# Side-chain substitutions in a minibinder against structural protein P5

The starting design is a 67-residue minibinder with three helices, modelled against structural protein P5.

Target sequence: MDLRNKSKIRGLRNNNPGNLEKRTTPWQGKVPHTQNTDGRFEQFETIEYGLRALMINARTLIQRGKNTLEKLIYTWAPPSENNSKNYADYVAKQTNIPKTQILEARHLTPSFFITLAKAITAMENGEQSLNLIPHSSFEQAQKLMSTSLFTLEKKKE

Starting design: MDFLRMTLNQIARAFMEFFKAGQSDEFKRRMRKAFGKDGEFYVESLNDLEKQFAKAAAAGSLDDLFN

Folding the sequences together gives this model.
């Protein structure tokens, strides 16, 4: 589903409901920066690719030491630009996981990533934005995620 | 091995040791059993990780994946 030129909501018109910033990361379905009309955020060809990138970015942060919802959300939405406490509290409520709980493999289920993506979408774009993205888009994005679930880190000293 | 109390990093490192020992299928079988209805989700993710391990091993860089 392509929301480019169909929504006034920035994260939706970019097909990037997580508002991932422009980086060199070669996200599947990423619009090249030479064609990306947003000044700050990545643009994706479809909402499903943007949701996939959201889920993978969250998994990557968790693997790299942001392994509680509090740490994850404070990295995603720094307090310099956000009410990070409110954001983290909302995500913890939606996932039913305490915000200080260490996220282990047992928490990182398909349903967790869908719920997390919905919670981040609501906080980044407004809760009404979830009326514009069918549940099937979240399900499809989660299935696309499984082809690159693990992020490999460099061996530590 | 208690998959229910491991992080993704711990699982990836343990899986690499099983891969080196030719025991990837046994690791996947145990993981499928541990996670019940979600077992195929984790096994598919290990399949993808195994492809990355195989590529790195062919290039002589397998041990560098965690560096």
């Amino acid at each position: 589903m392509d929301l480019r030129n169909k929504s006034k909501i920035r994260g939706l018109r970019n097909n990037n409901p997580g508002n991932l910033e422009k980086r060199t990361t070669p996200w599947q379905g990423k619009v090249p920066h030479t064609q990306n009309t947003d000044g700050r955020f990545e643009q994706f060809e479809t909402i499903e690719y943007g949701l996939r990138a959201l889920m993978i970015n969250a998994r990557t942060l968790i693997q790299r030491g942001k392994n509680t919802l509090e740490k994850l959300i404070y990295t995603w939405a720094p307090p310099s630009e956000n009410n990070s406490k409110n954001y983290a509290d909302y995500v913890a409520k939606q996932t039913n996981i305490p915000k200080t709980q260490i996220l282990e493999a047992r928490h990182l289920t398909p349903s967790f990533f869908i719920t997390l993506a919905k919670a981040i979408t609501a906080m980044e774009n407004g809760e009404q934005s979830l009326n514009l993205i069918p549940h099937s888009s979240f399900e499809q994005a989660q299935k696309l995620m499984s082809t690159s679930l693990f992020t490999l880190e460099k061996k530590k000293e | 091995m208690d998959f229910l109390r491991m992080t993704l990093n711990q699982i990836a490192r343990a899986f690499m040791e099983f891969f080196k020992a030719g025991q990837s299928d046994e690791f996947k079988r145990r993981m499928r059993k541990a996670f019940g209805k979600d077992g195929e989700f984790y096994v598919e993710s290990l399949n993808d990780l195994e492809k990355q391990f195989a590529k790195a091993a062919a290039a002589g860089s397998l041990d560098d994946l965690f560096n």

The binder's third helix lies across a largely hydrophobic surface that includes target Pro110, Phe113, Leu149, Phe150 and Leu152. Its first helix reaches target Gln63 and Phe150, and its N-terminal loop runs alongside target Ala105 and Arg106. All structures and binding outcomes described here are computed predictions, not measurements.

Each design is compared with the reference, the best design up to that point, which is initially the starting design.

## Leucine 4 to glutamate

According to the model, changing leucine 4 to glutamate likely enhances binding. Both loop residues rest against target Arg106 and hydrogen-bond to it through their backbone, but with glutamate the bond joins the two main chains. Binder Ser45 also gains hydrogen bonds to the backbone of target Leu149 and Phe150. A negative charge may suit the nearby arginine, although no salt bridge appears. Glu4 is carried forward.

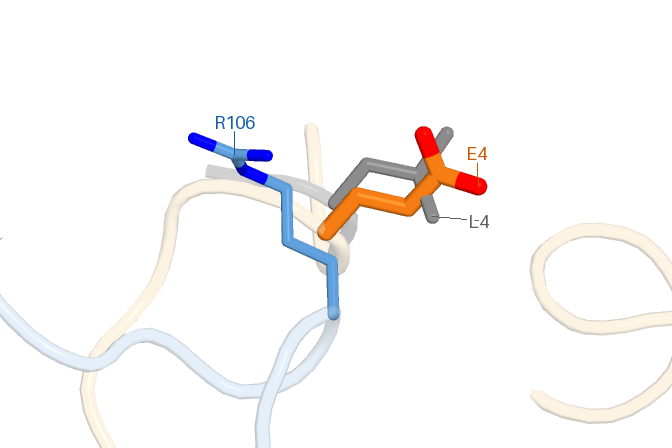
Leucine 4 to glutamate beside target Arg106, with the old side chain in gray, the new one in orange and the target in blue. The close-ups each come from a single predicted structure, whose polar contacts are dashed; some don't hold up in repeat predictions, and the text doesn't count them.

## Glutamate 44 to asparagine

Relative to the reference, glutamate 44 to asparagine leaves predicted affinity about level. This third-helix residue trades its hydrogen bond to target Ser146 for a marginal contact, which suggests that the bond contributes little. Glu44 stays.

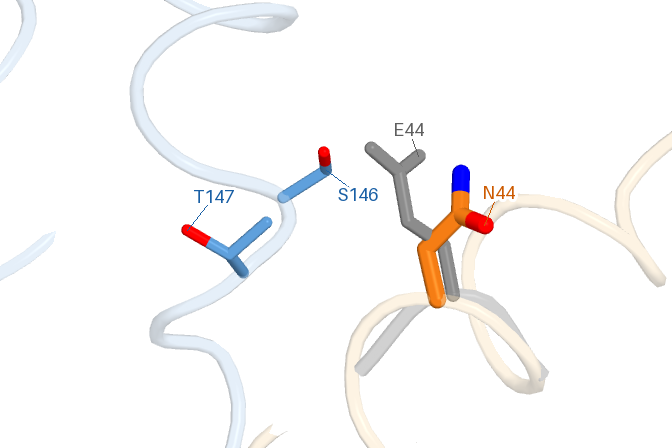
Glutamate 44 to asparagine, with target Ser146 and Thr147.

## Aspartate 48 to glutamate

If we change aspartate 48 to glutamate, we see tighter predicted binding. Either acid lies against target Thr147 from the third helix, and binder Ser45 now meets that threonine too. Glutamate keeps the charge and generally favors helices more than aspartate does, which may explain the gain. Glu48 joins the reference.

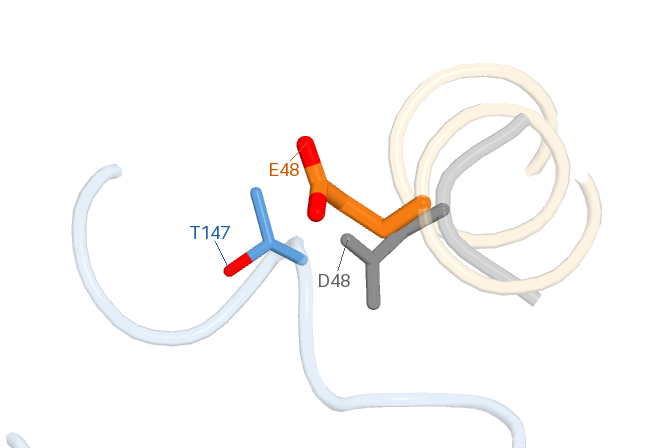
Aspartate 48 to glutamate, with target Thr147.

## Serine 45 to glycine

The model indicates that serine 45 to glycine likely strengthens binding. Serine, in the third helix, contacts target Thr147, Leu149 and Phe150 and hydrogen-bonds to the backbone of the latter two. Glycine instead makes a main-chain hydrogen bond with target Ser146, against which binder Glu44 now packs. Removing the side chain plausibly lets the helix sit closer. Gly45 is adopted.

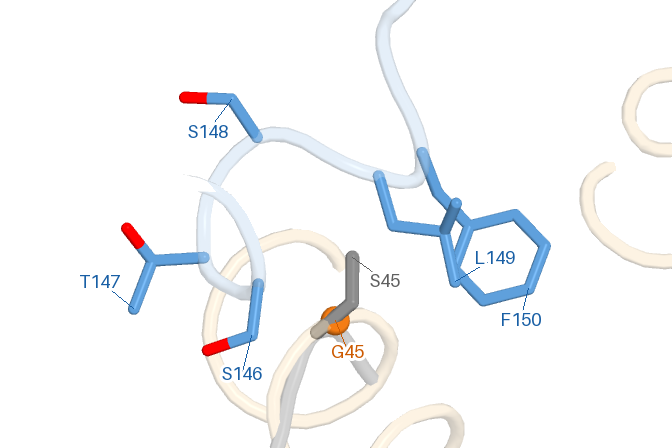
Serine 45 to glycine, with target Ser146 through Phe150.

## Glutamate 48 to serine

With the reference as baseline, glutamate 48 to serine keeps computed affinity about the same. Serine still touches target Thr147 and adds a hydrogen bond to its backbone, while binder Glu44 loses its packing against target Ser146. A long acidic side chain seems unnecessary here, but the reference keeps Glu48.

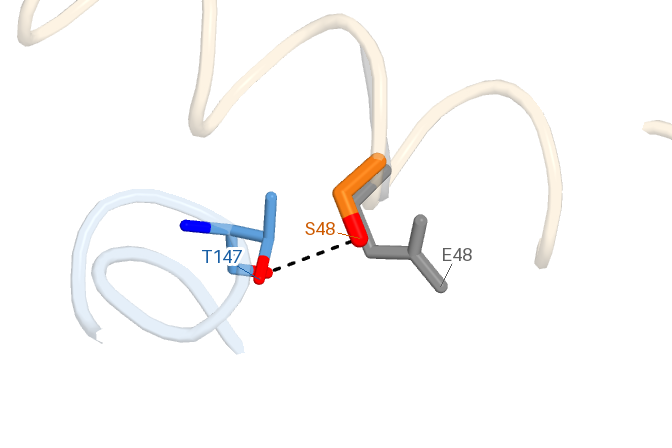
Glutamate 48 to serine, with target Thr147.

## Tyrosine 42 to histidine

On changing tyrosine 42 to histidine, we see much looser modelled binding. From the third helix, tyrosine hydrogen-bonds to the backbone of target Ala105 and Leu108 and rests against target Leu149 and Phe150. Histidine retains only the Leu108 bond and the Leu149 contact, and binder Gly45 loses its bond to target Ser146. The smaller, more polar ring apparently cannot bridge the two target segments as fully. Tyr42 stays.

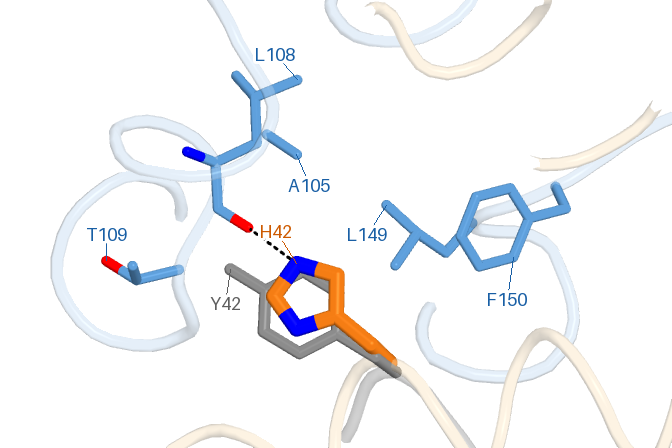
Tyrosine 42 to histidine, with target Ala105, Leu108, Thr109, Leu149 and Phe150.

## Phenylalanine 35 to methionine

By the model's account, phenylalanine 35 to methionine likely improves binding. Both side chains meet target Ala105 from the second helix. Binder Tyr42 gains contact with that alanine and binder Asp38 with target Thr109, although packing against target Arg106 and Gln142 diminishes and binder Glu44 loses its hydrogen bond to target Ser146. Replacing the bulky ring may let neighboring residues settle more favorably. Met35 is carried forward.

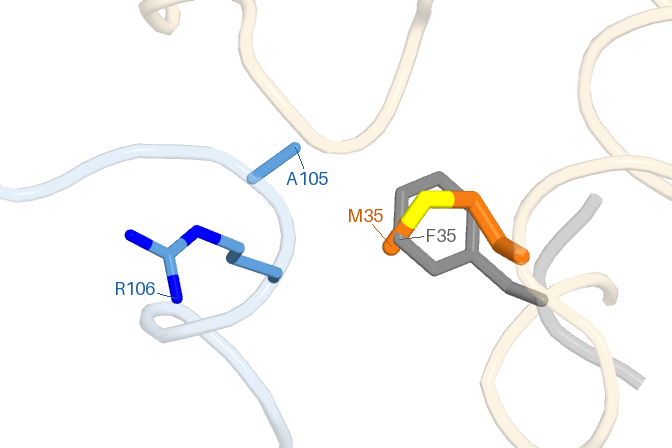
Phenylalanine 35 to methionine, with target Ala105 and Arg106.

## Methionine 6 to glutamate

Against the reference, methionine 6 to glutamate sharply lowers predicted affinity. Met6 ties the N-terminal loop to target Ala105 through a main-chain hydrogen bond, whereas the variant cannot be placed reliably. Glutamate could make the same bond, so its charge may instead disturb the loop's seating. Met6 is retained.

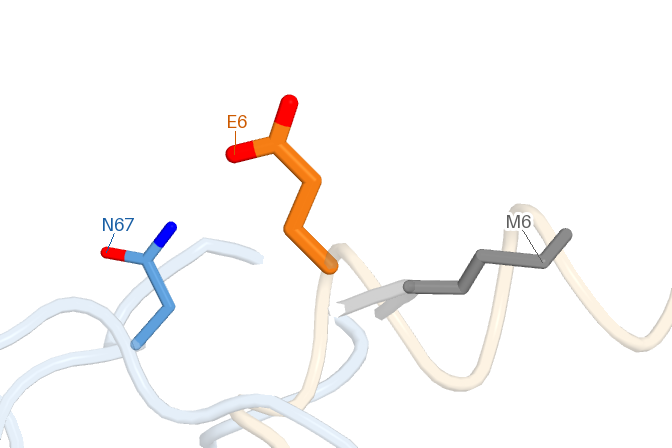
Methionine 6 to glutamate, overlaid on the reference pose, with the target's Asn67.

## Glutamate 4 to valine

If we change glutamate 4 to valine, far weaker binding is expected. Glu4 pairs its backbone with that of target Arg106, but the valine design has no dependable bound arrangement. Loss of the charge or a changed loop conformation could be responsible. Glu4 stays.

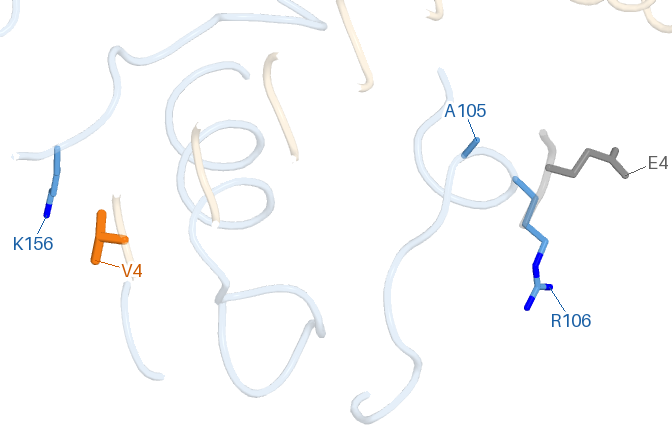
Glutamate 4 to valine, overlaid on the reference pose, with target Ala105, Arg106 and Lys156.

## Tyrosine 42 to isoleucine

The model suggests that tyrosine 42 to isoleucine likely diminishes binding. Isoleucine preserves the packing against target Ala105, Leu149 and Phe150 but forfeits the hydrogen bonds to the backbone of target Ala105 and Leu108. Taken with the histidine design, this implies that the site favors both tyrosine's reach and its hydroxyl. Tyr42 is retained.

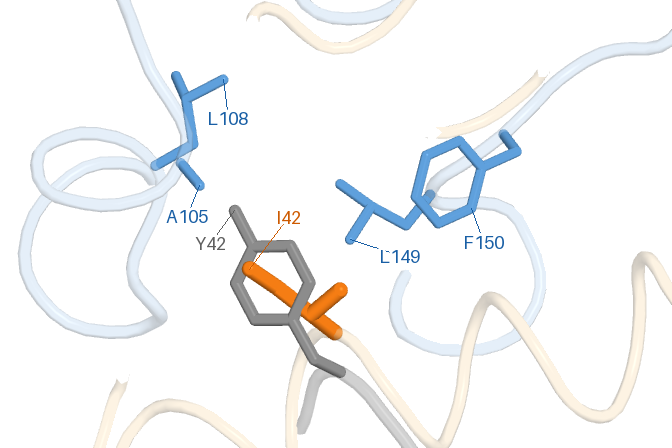
Tyrosine 42 to isoleucine, with target Ala105, Leu108, Leu149 and Phe150.

## Threonine 7 to methionine

Compared with the reference, threonine 7 to methionine greatly reduces computed affinity. Thr7 only grazes target Leu103, and the variant's placement is uncertain, so contacts do not explain the loss. Threonine often caps the start of a helix and may do so for the first helix here. Thr7 stays.

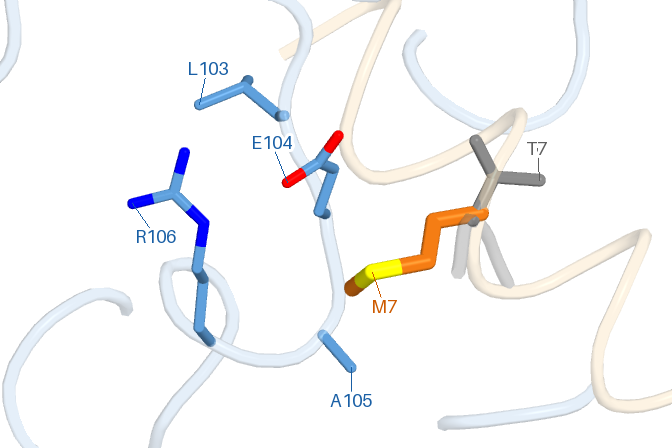
Threonine 7 to methionine, overlaid on the reference pose, with target Leu103 through Arg106.

## Phenylalanine 66 to alanine

When we change phenylalanine 66 to alanine, predicted binding holds steady. The ring's contact with target Leu152 gives way to a main-chain hydrogen bond with target Glu153 and packing against target Lys155. The C-terminal loop seems to have a comparable alternative arrangement. The reference keeps Phe66.

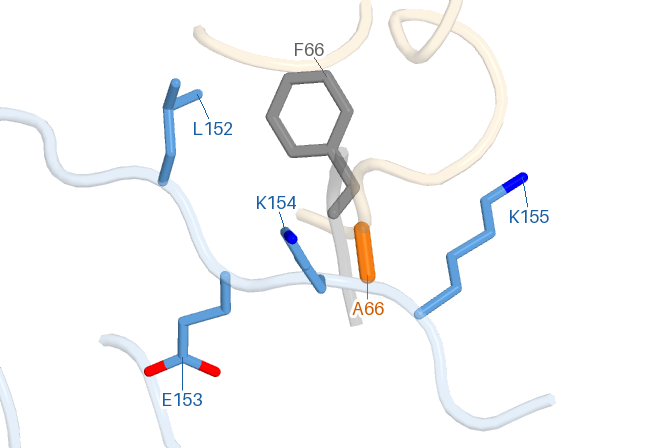
Phenylalanine 66 to alanine, with target Leu152 through Lys155.

## Methionine 35 to leucine

In the model, methionine 35 to leucine likely has little effect on binding. Leucine meets target Ala105 as methionine does, consistent with a site that accepts aliphatic side chains smaller than phenylalanine. Met35 remains.

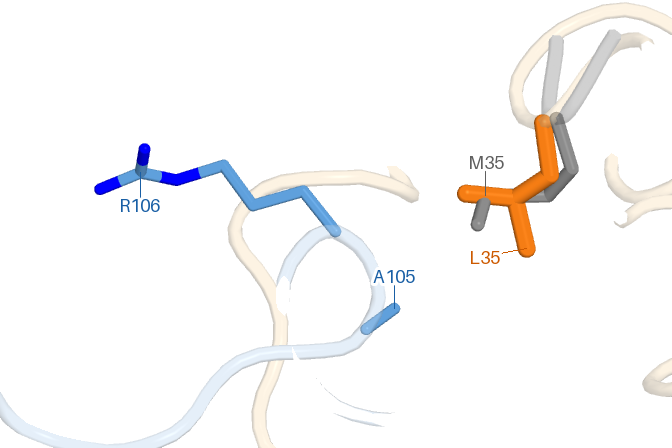
Methionine 35 to leucine, with target Ala105 and Arg106.

## Arginine 5 to glutamine

With the reference as baseline, arginine 5 to glutamine lowers predicted affinity steeply. In the N-terminal loop, Arg5 lies against target Glu104 and Arg106, whereas glutamine scarcely reaches either. Arginine's packing, perhaps helped by attraction to Glu104, appears to outweigh repulsion from Arg106. Arg5 stays.

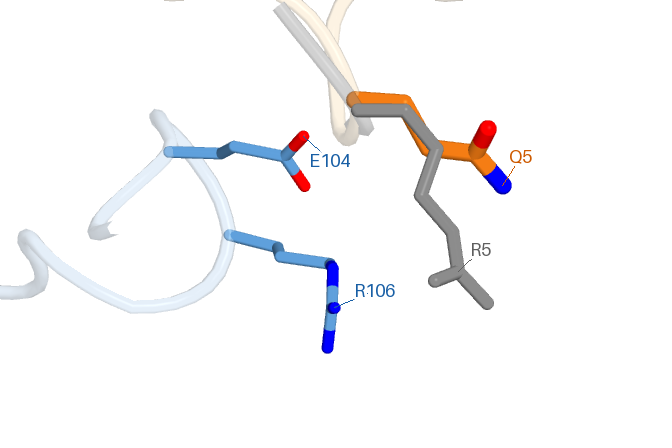
Arginine 5 to glutamine, with target Glu104 and Arg106.

## Phenylalanine 3 to isoleucine

If we change phenylalanine 3 to isoleucine, modelled binding is essentially unchanged. Both loop residues merely brush target Ala105. Elsewhere, contacts gained with target Gln63 and Arg106 may offset those lost with target Thr109, Leu149 and Leu152. Phe3 is retained.

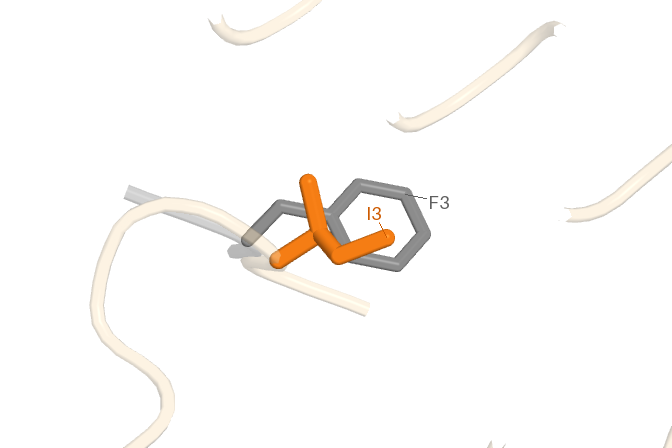
Phenylalanine 3 to isoleucine, with no target residue near enough to be drawn.

## Aspartate 38 to proline

The model indicates that aspartate 38 to proline likely makes little difference to binding. From the loop before the third helix, aspartate contacts target Thr109 and Pro110. Proline keeps only Thr109, while binder Asn9 gains a hydrogen bond to target Gln63. The charge seems dispensable, though Asp38 stays.

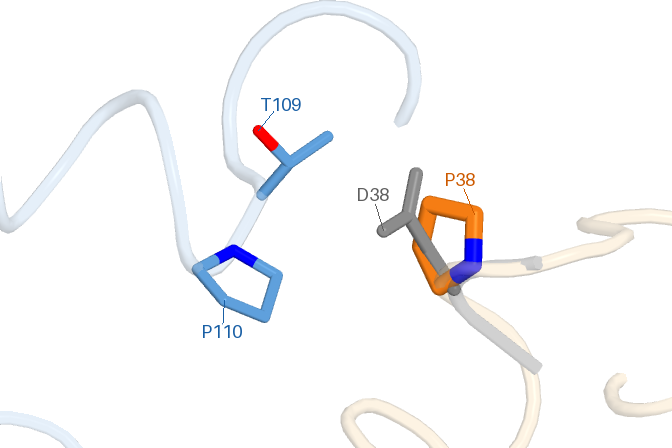
Aspartate 38 to proline, with target Thr109 and Pro110.

## Glutamate 48 to leucine

Glutamate 48 to leucine keeps predicted affinity near that of the reference. Glutamate packs against target Thr147, while leucine only skims Thr147 and its neighbor Ser148. Since serine is also tolerated, the earlier gain may owe more to removing aspartate than to any specific contact. Glu48 remains.

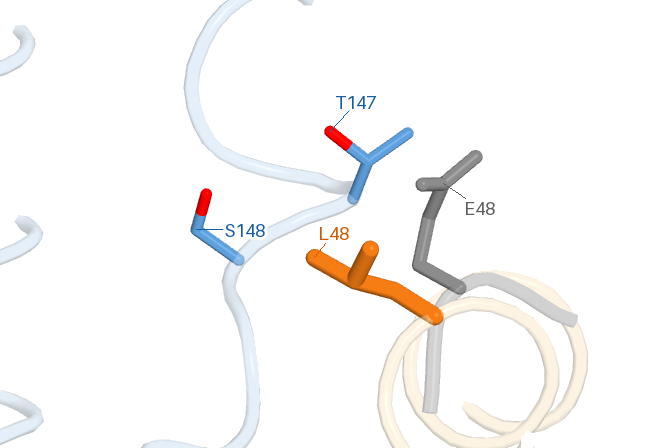
Glutamate 48 to leucine, with target Thr147 and Ser148.

## Aspartate 38 to valine

On changing aspartate 38 to valine, we see far looser predicted binding. Aspartate sits against target Thr109 and Pro110, but the variant yields no trustworthy complex for comparison. Aspartate and proline both suit turns, so β-branched valine may distort the loop. Asp38 is kept.

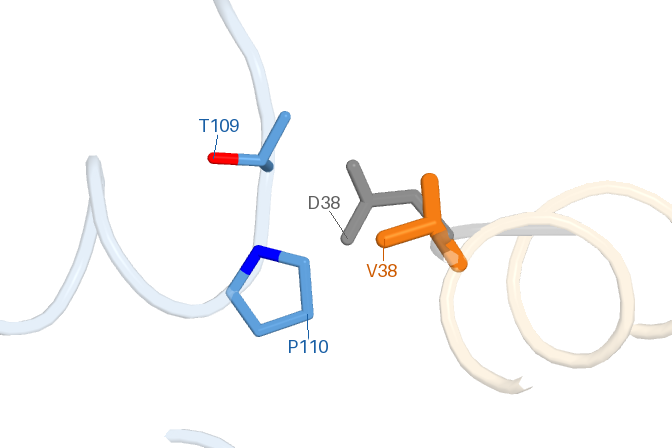
Aspartate 38 to valine, overlaid on the reference pose, with target Thr109 and Pro110.

## Glutamate 4 to leucine

According to the model, glutamate 4 to leucine likely weakens binding severely. The variant has no well-defined placement, so the fate of the backbone bond to target Arg106 is unknown. As with valine, a hydrophobic residue seems to suit this position less than glutamate. The starting design does dock with Leu4, so the size of the penalty may depend on the other substitutions. Glu4 stays.

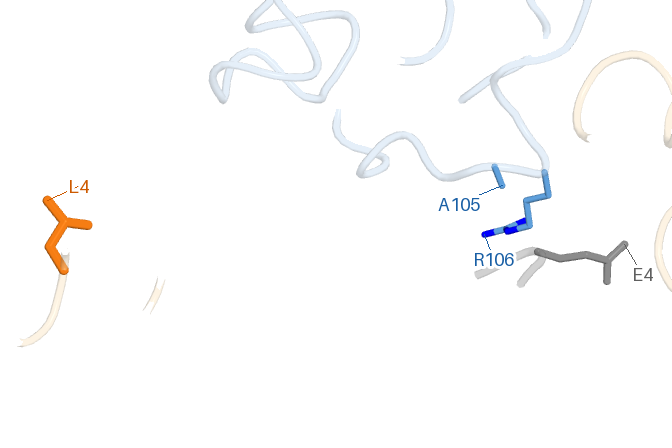
Glutamate 4 to leucine, overlaid on the reference pose, with target Ala105 and Arg106.

## The design as a whole

The best design combines leucine 4 to glutamate, phenylalanine 35 to methionine, serine 45 to glycine and aspartate 48 to glutamate. Its predicted binding is far better than that of the starting design, and its interface is modelled with confidence.

Final design: MDFERMTLNQIARAFMEFFKAGQSDEFKRRMRKAMGKDGEFYVEGLNELEKQFAKAAAAGSLDDLFN

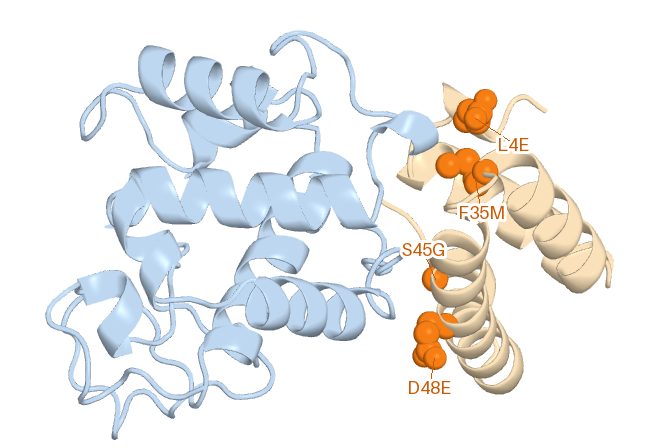
The final complex, with the target in pale blue, the binder in pale orange and side chains that differ from the start as orange spheres.

## What the target wants from a binder

The predictions favor a hydrophobic face covering target Leu149, Phe150 and Leu152, supplied here by binder Leu8, Ile11, Phe41, Leu46, Leu49 and Phe53, although none of these is varied. Within that face, they favor tyrosine at binder position 42, which combines packing with hydrogen bonds to the target backbone. Glycine is preferred to serine at 45, and methionine or leucine to phenylalanine at 35.

Along target Leu103 to Arg106, the predictions favor keeping the binder's acidic Glu4, long basic Arg5, nonpolar Met6 and small polar Thr7. This loop hydrogen-bonds to the target through its backbone, yet its side chains matter greatly, possibly by setting its shape. There is more latitude at binder positions 3, 44 and 66, at 48 for glutamate, serine or leucine, and at 38 for aspartate or proline.

On these predictions, the binder residues to avoid are valine or leucine at 4, glutamine at 5, glutamate at 6, methionine at 7, valine at 38, histidine or isoleucine at 42, and aspartate at 48.